# Fitting a nanobody to a Fido domain

How can a binder cover a patch of greasy side chains while also accommodating the charges around it? That is the problem posed by this largely helical site on a Fido domain-containing protein from Ignavibacteria. The binder is a nanobody (VHH). All structures and outcomes here are model predictions, and none is an experimental result.

Target sequence: MRPQVGYYNNIIEEAAALMESLAMNHSFLDGNKRVSFFAADVFLRINGFYISCDSEEANDFYVRNLSEHNFSFKVIFDWLEKRVKNI

Starting nanobody: QVQLQESGGGLVQAGGSLRLSCAASEHIRNIVAMGWFRQAPGKEREFVAAIFVEVDRTYYADSVKGRFTISRDNAKRTQYLQMSSLKPEDTAVYYCAAFTLDISGGGDIYEDYWGQGTQVTVSS

Predicted structure:
Amino acid sequence: MRPQVGYYNNIIEEAAALMESLAMNHSFLDGNKRVSFFAADVFLRINGFYISCDSEEANDFYVRNLSEHNFSFKVIFDWLEKRVKNI
Amino acid sequence: QVQLQESGGGLVQAGGSLRLSCAASEHIRNIVAMGWFRQAPGKEREFVAAIFVEVDRTYYADSVKGRFTISRDNAKRTQYLQMSSLKPEDTAVYYCAAFTLDISGGGDIYEDYWGQGTQVTVSS
């Protein structure tokens, strides 16, 4: 959780964990993808970052990886790492 | 119109405690997260605490971790920030916020709602 060296990676790790957790929540059948993406983006923004992509790019990521049973923490982290930018 | 209203601010001595409340004037639909932010004079607004409502996960700025606790009462449409072990550096205007995403229309609609703020002053 701390600080100097690992702070950026910790933030992306937590965003990925939040995204994974919300996307796999049975309670949000039709909205899980959009809510999970938005929650991750909100979390990143409160820490000075954001996800640089449009909603169609994000939807494609979700659809392909969920249908292939490949929506995992590592896959999400790698996807976010390439798109997370400073505000 | 939906309005957020903070209460519970005031003057307190270092080491003391305060509990801030944030109430919504009416139901806010599609809440993804709620949180607290603060702004001291001459500084940028900074994150304090947040709760992501559907997974009940909380996050804290490092400067307040272990001293502040965010919680919510769904039935009362109210969130709380319990502040303890207060320090002069916690002096700021505290704002509550709610972040919503409406996906029911033809496009996604993001909105954020902010209160007007409550002053917290911690004397040494």

Numbering runs sequentially along each chain, without an antibody scheme. Every change is made in the binder, and each variant is compared with the baseline, the best design so far.

## CDR3 and the helix it faces

Would Y110R strengthen the binder's grip on the target? Yes, it is predicted to strengthen binding. In CDR3, Tyr110 rests against the target's Phe38. Arginine keeps that contact and adds a salt bridge to the target's Asp41. The new ion pair probably explains the gain, despite the like charge of the target's Arg45 nearby. This variant becomes the baseline.

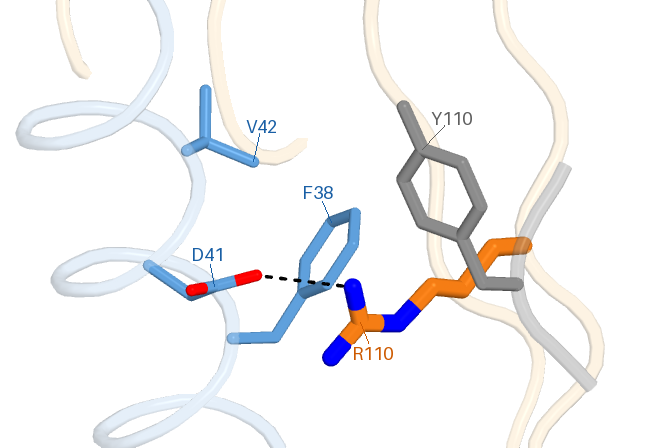
Y110R beside the target's Phe38, Asp41 and Val42, with the old side chain gray, the new one orange and target residues blue. Only one of the repeated predictions is pictured each time, with dashes for its possible hydrogen bonds; the discussion ignores those that don't recur across predictions.

Would F99W with R110I count as affinity maturation? No, predicted affinity erodes. Binder Phe99 touches the target's Val42, and tryptophan also reaches Ile46. Ile110 lies against the target's Phe38 and Val42 but cannot pair with Asp41. Elsewhere, binder Asp108 settles against the target's Arg34 and Phe38, while binder Val32 loses Phe38 and binder Ile103 loses the target's Gly31. The added packing may not repay the lost salt bridge, though either change could be responsible.

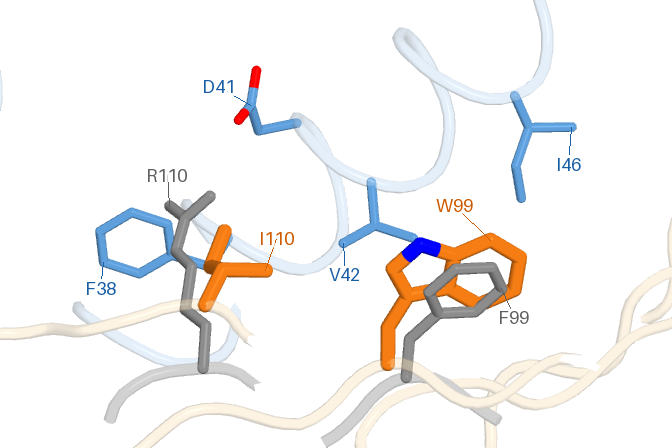
R110I and F99W with the target's Phe38, Asp41, Val42 and Ile46.

Before ordering F99L with L101P, should we expect binding to suffer? Yes, severely: the model finds no reliable placement for the binder. In the baseline, Phe99 meets the target's Val42, and Leu101 spans the target's Arg34, Val35 and Phe38. Leucine is smaller than the ring it replaces, and proline both shortens the side chain and constrains the backbone. Either could unsettle CDR3.

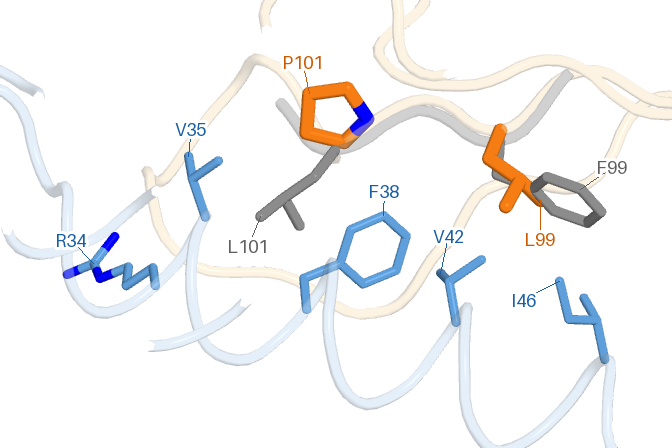
L101P and F99L laid onto the baseline pose, near the target's Arg34, Val35, Phe38 and Val42.

Would I103L tighten the grip? No, predicted binding stays roughly where it is. Both isomers sit against the target's Gly31 and Arg34, so branching seems to matter little at this CDR3 position. Binder Arg57 also picks up contact with the target's Ala17, without evident benefit. The baseline keeps Ile103.

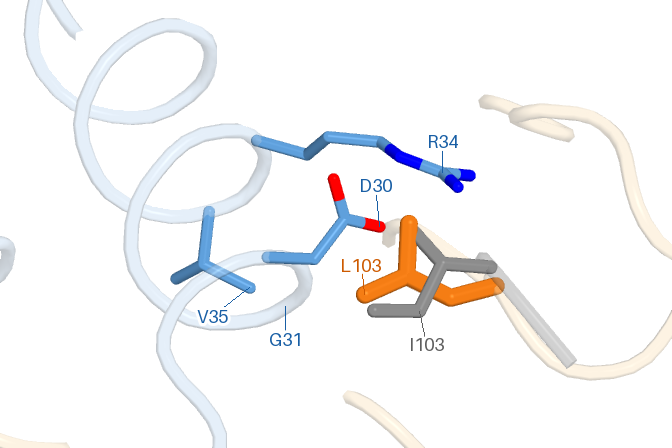
I103L beside the target's Asp30, Gly31, Arg34 and Val35.

Would T100V with G105D mature affinity? Yes, predicted affinity rises. Threonine and valine at position 100 both merely graze the target's Phe38, and neither residue at 105 makes lasting contact. Binder Arg57 gains packing against the target's Ala17, but it also does so in the neutral I103L variant. The contacts therefore do not explain the improvement, which might come from the shape of CDR3. Both changes join the baseline.

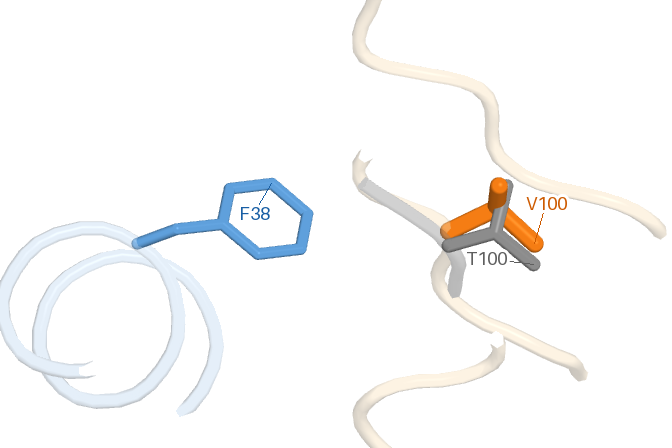
T100V near the target's Phe38.

## The hydrophobic face and its borders

Is V32S with V55I expected to hurt binding? Yes, badly, and no trustworthy pose remains. Val32 in CDR1 nestles against the target's Val35, Phe38 and Ala39, while Val55 in CDR2 meets the target's Ser21 and Leu22. Serine brings a hydroxyl to a nonpolar patch, and isoleucine needs more room than valine. The pairing leaves open which matters more.

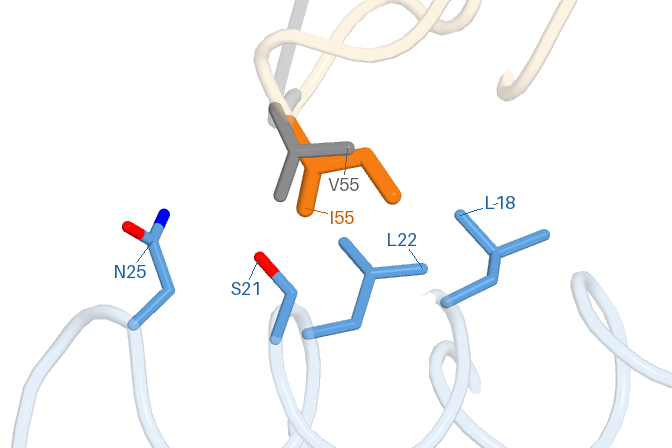
V55I laid onto the baseline pose, beside the target's Leu18, Ser21, Leu22 and Asn25.

Would V32L with R57H give a firmer hold? No, the predicted grip is far weaker, with no dependable pose. Leucine remains hydrophobic but may crowd the space that Val32 fills by the target's Val35, Phe38 and Ala39. Arg57 in CDR2 forms a salt bridge with the target's Glu14 and touches Ala17. Histidine, shorter and mostly uncharged, is unlikely to keep that bridge.

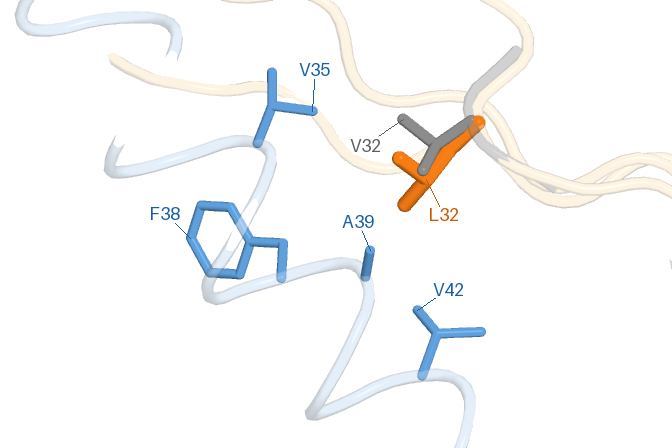
V32L with the target's Val35, Phe38, Ala39 and Val42.

Would F99Y with L101I be an affinity-maturing pair? No, predicted affinity drops sharply, and the binder's position becomes uncertain. Phe99 lies against the target's Val42 and Ile46, where tyrosine's hydroxyl might lack a partner. Isoleucine branches closer to the backbone than Leu101 and may fit less well over the target's Arg34, Val35 and Phe38. Even conservative changes can be costly together.

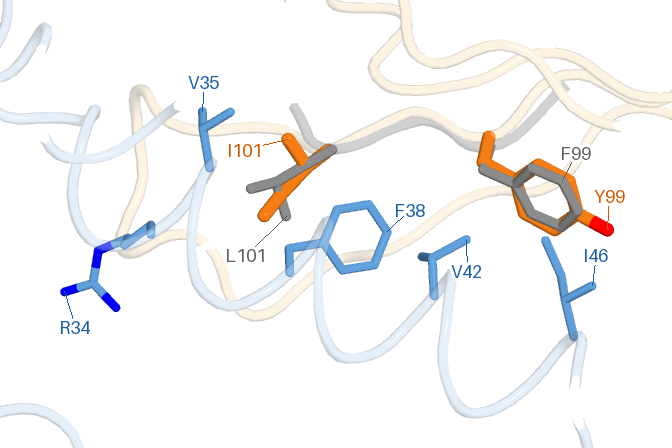
L101I and F99Y with the target's Arg34, Val35, Phe38, Val42 and Ile46.

If we ordered V55Q with L101F, should we expect weaker binding? Yes, far weaker, with no convincing model of the complex. Glutamine puts a longer, polar side chain where Val55 meets the target's Ser21 and Leu22. Phenylalanine puts a rigid ring where Leu101 fits against the target's Arg34, Val35 and Phe38. Polarity, bulk or both could be the cause.

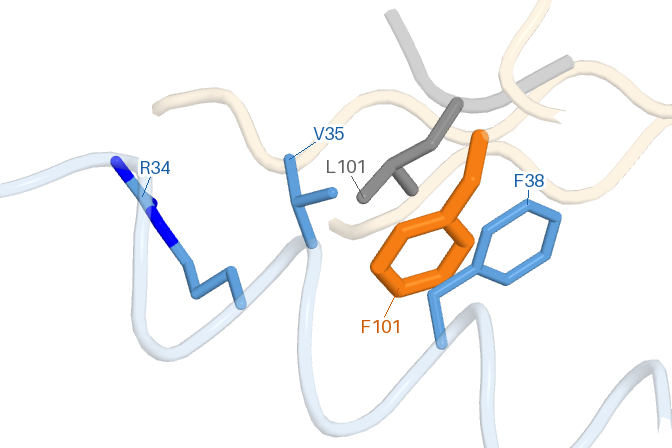
L101F laid onto the baseline pose, by the target's Arg34, Val35 and Phe38.

Would Y59P strengthen the grip? No, it greatly weakens predicted binding, and the model cannot settle on a pose. Tyr59 in CDR2 lies against the target's Glu14 and Phe43. Proline removes the aromatic ring and a backbone hydrogen-bond donor, so the loss could reflect missing packing, a distorted binder strand or both.

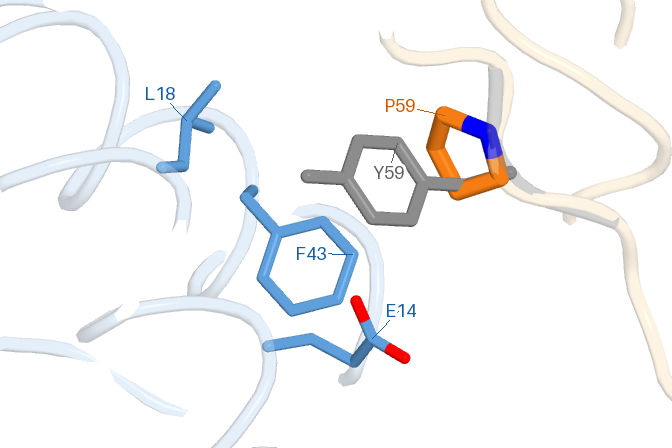
Y59P laid onto the baseline pose, near the target's Glu14, Leu18 and Phe43.

## The loops around the contact surface

Would N30G with G106D mature affinity? Yes, computed affinity improves. Neither position 30 in CDR1 nor position 106 in CDR3 holds a steady contact with the target, before or after, and binder Arg57 loses its packing on the target's Ala17. The contacts offer no explanation. Removing one glycine and adding another may alter the shapes the loops prefer. Both changes pass into the baseline.

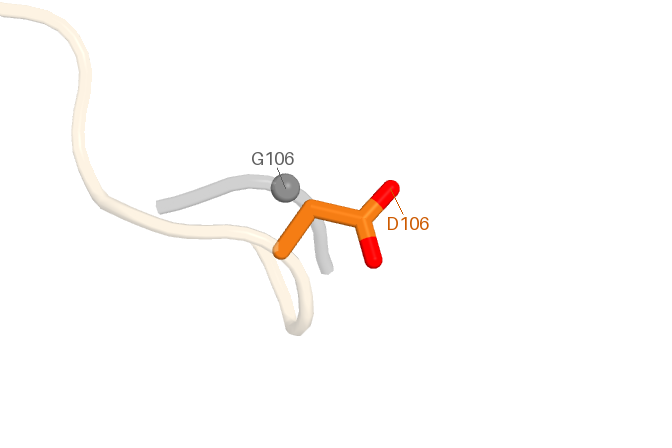
G106D, with no target residue close enough to be drawn.

Should we expect F99I with R110M to harm binding? Yes, heavily, and no credible pose emerges. Isoleucine removes the ring that Phe99 sets against the target's Val42. Methionine might still lie along the target's Phe38, but it lacks the charge that pairs Arg110 with the target's Asp41. Either loss could contribute.

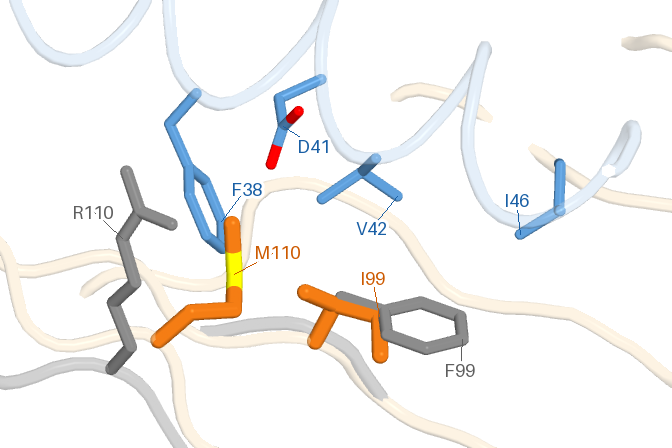
R110M and F99I laid onto the baseline pose, with the target's Phe38, Asp41, Val42 and Ile46.

Would R29P with E54L improve the hold? No, predicted binding is about the same. Position 29 in CDR1 has no stable target contact with either residue. Glu54 in CDR2 touches the target's Leu22 and Phe28, whereas leucine touches only Leu22. A greasier side chain brings no evident gain here, although the two changes could offset each other. Neither is kept.

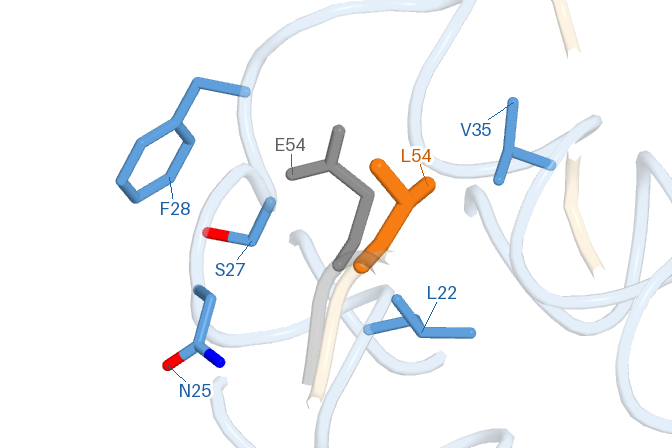
E54L near the target's Leu22, Asn25, Phe28 and Val35.

Would L101F with R110G count as affinity maturation? No, predicted affinity falls steeply. Phe101 keeps leucine's contacts with the target's Arg34, Val35 and Phe38. Gly110, however, only brushes Phe38 and gives up the salt bridge to the target's Asp41. That makes position 110 the likelier cause, though touching the same residues does not prove that Phe101 fits well.

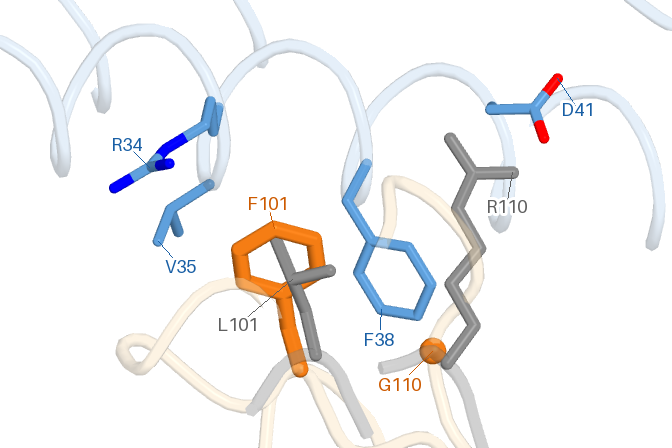
L101F and R110G with the target's Arg34, Val35, Phe38 and Asp41.

Before E111K goes on an order sheet, is it expected to hurt binding? No, it is essentially neutral in the model. Neither glutamate nor lysine at this CDR3 position engages the target steadily, which probably explains why the charge can be reversed right beside binder Arg110. The baseline retains Glu111.

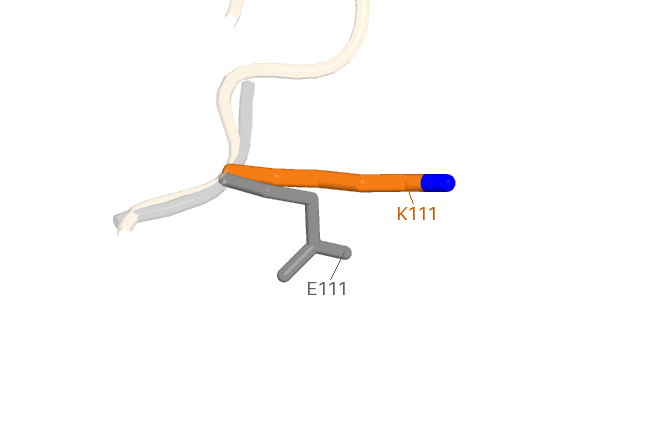
E111K, with no target residue within drawing range.

## Aromatic side chains in CDR3 and CDR2

Would F99N with L101F strengthen the grip? No, the modelled grip is much weaker. Phe101 again reaches the target's Arg34, Val35 and Phe38. The small, polar Asn99 only skims the target's Phe38 and Val42, where Phe99 sits firmly on Val42. Framework Phe37 of the binder also loses the target's Ile46. Poorer coverage of this nonpolar stretch is a plausible cause, but neither change is tested alone.

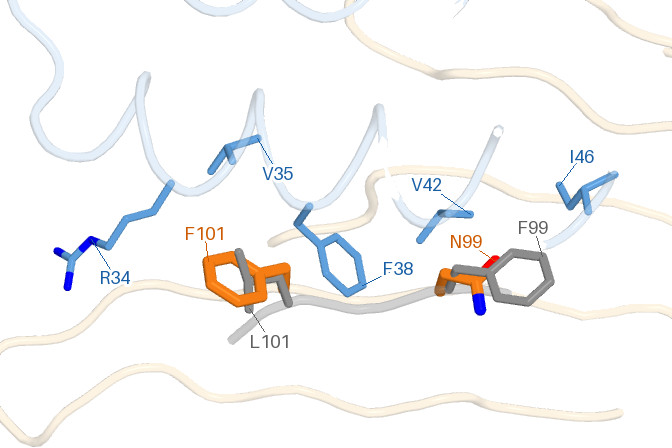
L101F and F99N with the target's Arg34, Val35, Phe38, Val42 and Ile46.

Would F52R with Y59K mature affinity? No, predicted affinity erodes drastically, leaving no reliable pose. Phe52 in CDR2 sits among the target's Leu18, Ala39, Val42 and Phe43, a costly place to bury arginine's charge. Tyr59 hydrogen-bonds to the target's Glu14 and packs against Glu14, Leu18 and Phe43. Lysine could in principle pair with Glu14, but it cannot supply the ring. Together the changes probably spoil the hydrophobic center.

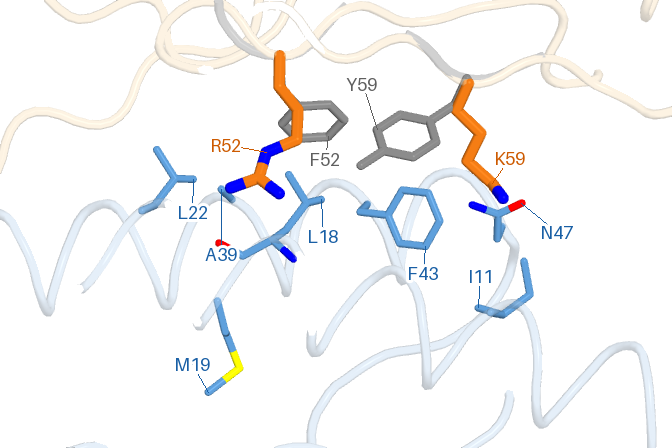
Y59K and F52R laid onto the baseline pose, with the target's Leu18, Leu22, Ala39 and Phe43.

## The interface as a whole

The best design carries N30G, T100V, G105D, G106D and Y110R. Its predicted binding is far better than that of the starting nanobody, and its modelled interface is moderately confident.

Final nanobody: QVQLQESGGGLVQAGGSLRLSCAASEHIRGIVAMGWFRQAPGKEREFVAAIFVEVDRTYYADSVKGRFTISRDNAKRTQYLQMSSLKPEDTAVYYCAAFVLDISDDGDIREDYWGQGTQVTVSS

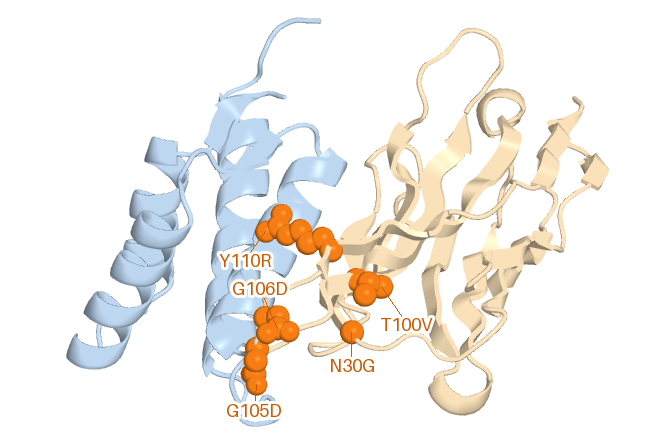
The final complex, with the target pale blue, the binder pale orange and side chains that differ from the start shown as orange spheres.

The predictions favor a close hydrophobic fit across the target's helices. On the binder, that means aromatic rings at Phe52 and Tyr59 over the target's Leu18 and Phe43, and at Phe99 over Val42. It also means compact Val32 by the target's Phe38 and Ala39, Val55 by Leu22, and Leu101 across Arg34, Val35 and Phe38. The binder's framework Phe37 and Phe47 cover the target's Ile46. Most of these preferences are inferred from paired changes, and the framework positions are untested.

Around that center, the favored design matches charges: binder Arg57 with the target's Glu14, binder Asp108 with the target's Arg34, and binder Arg110 with the target's Asp41. Arg110, a long cation that also lies along the target's Phe38, is the only improvement isolated by a single change. Binder positions 103 and 111 tolerate the changes tried, and loop positions with little or no target contact can still improve predicted binding.

The models argue against proline at binder position 59. Less certainly, they argue against putting polar or charged groups into the hydrophobic center, resizing the side chains that fill it, or trading a salt bridge for extra nonpolar contact.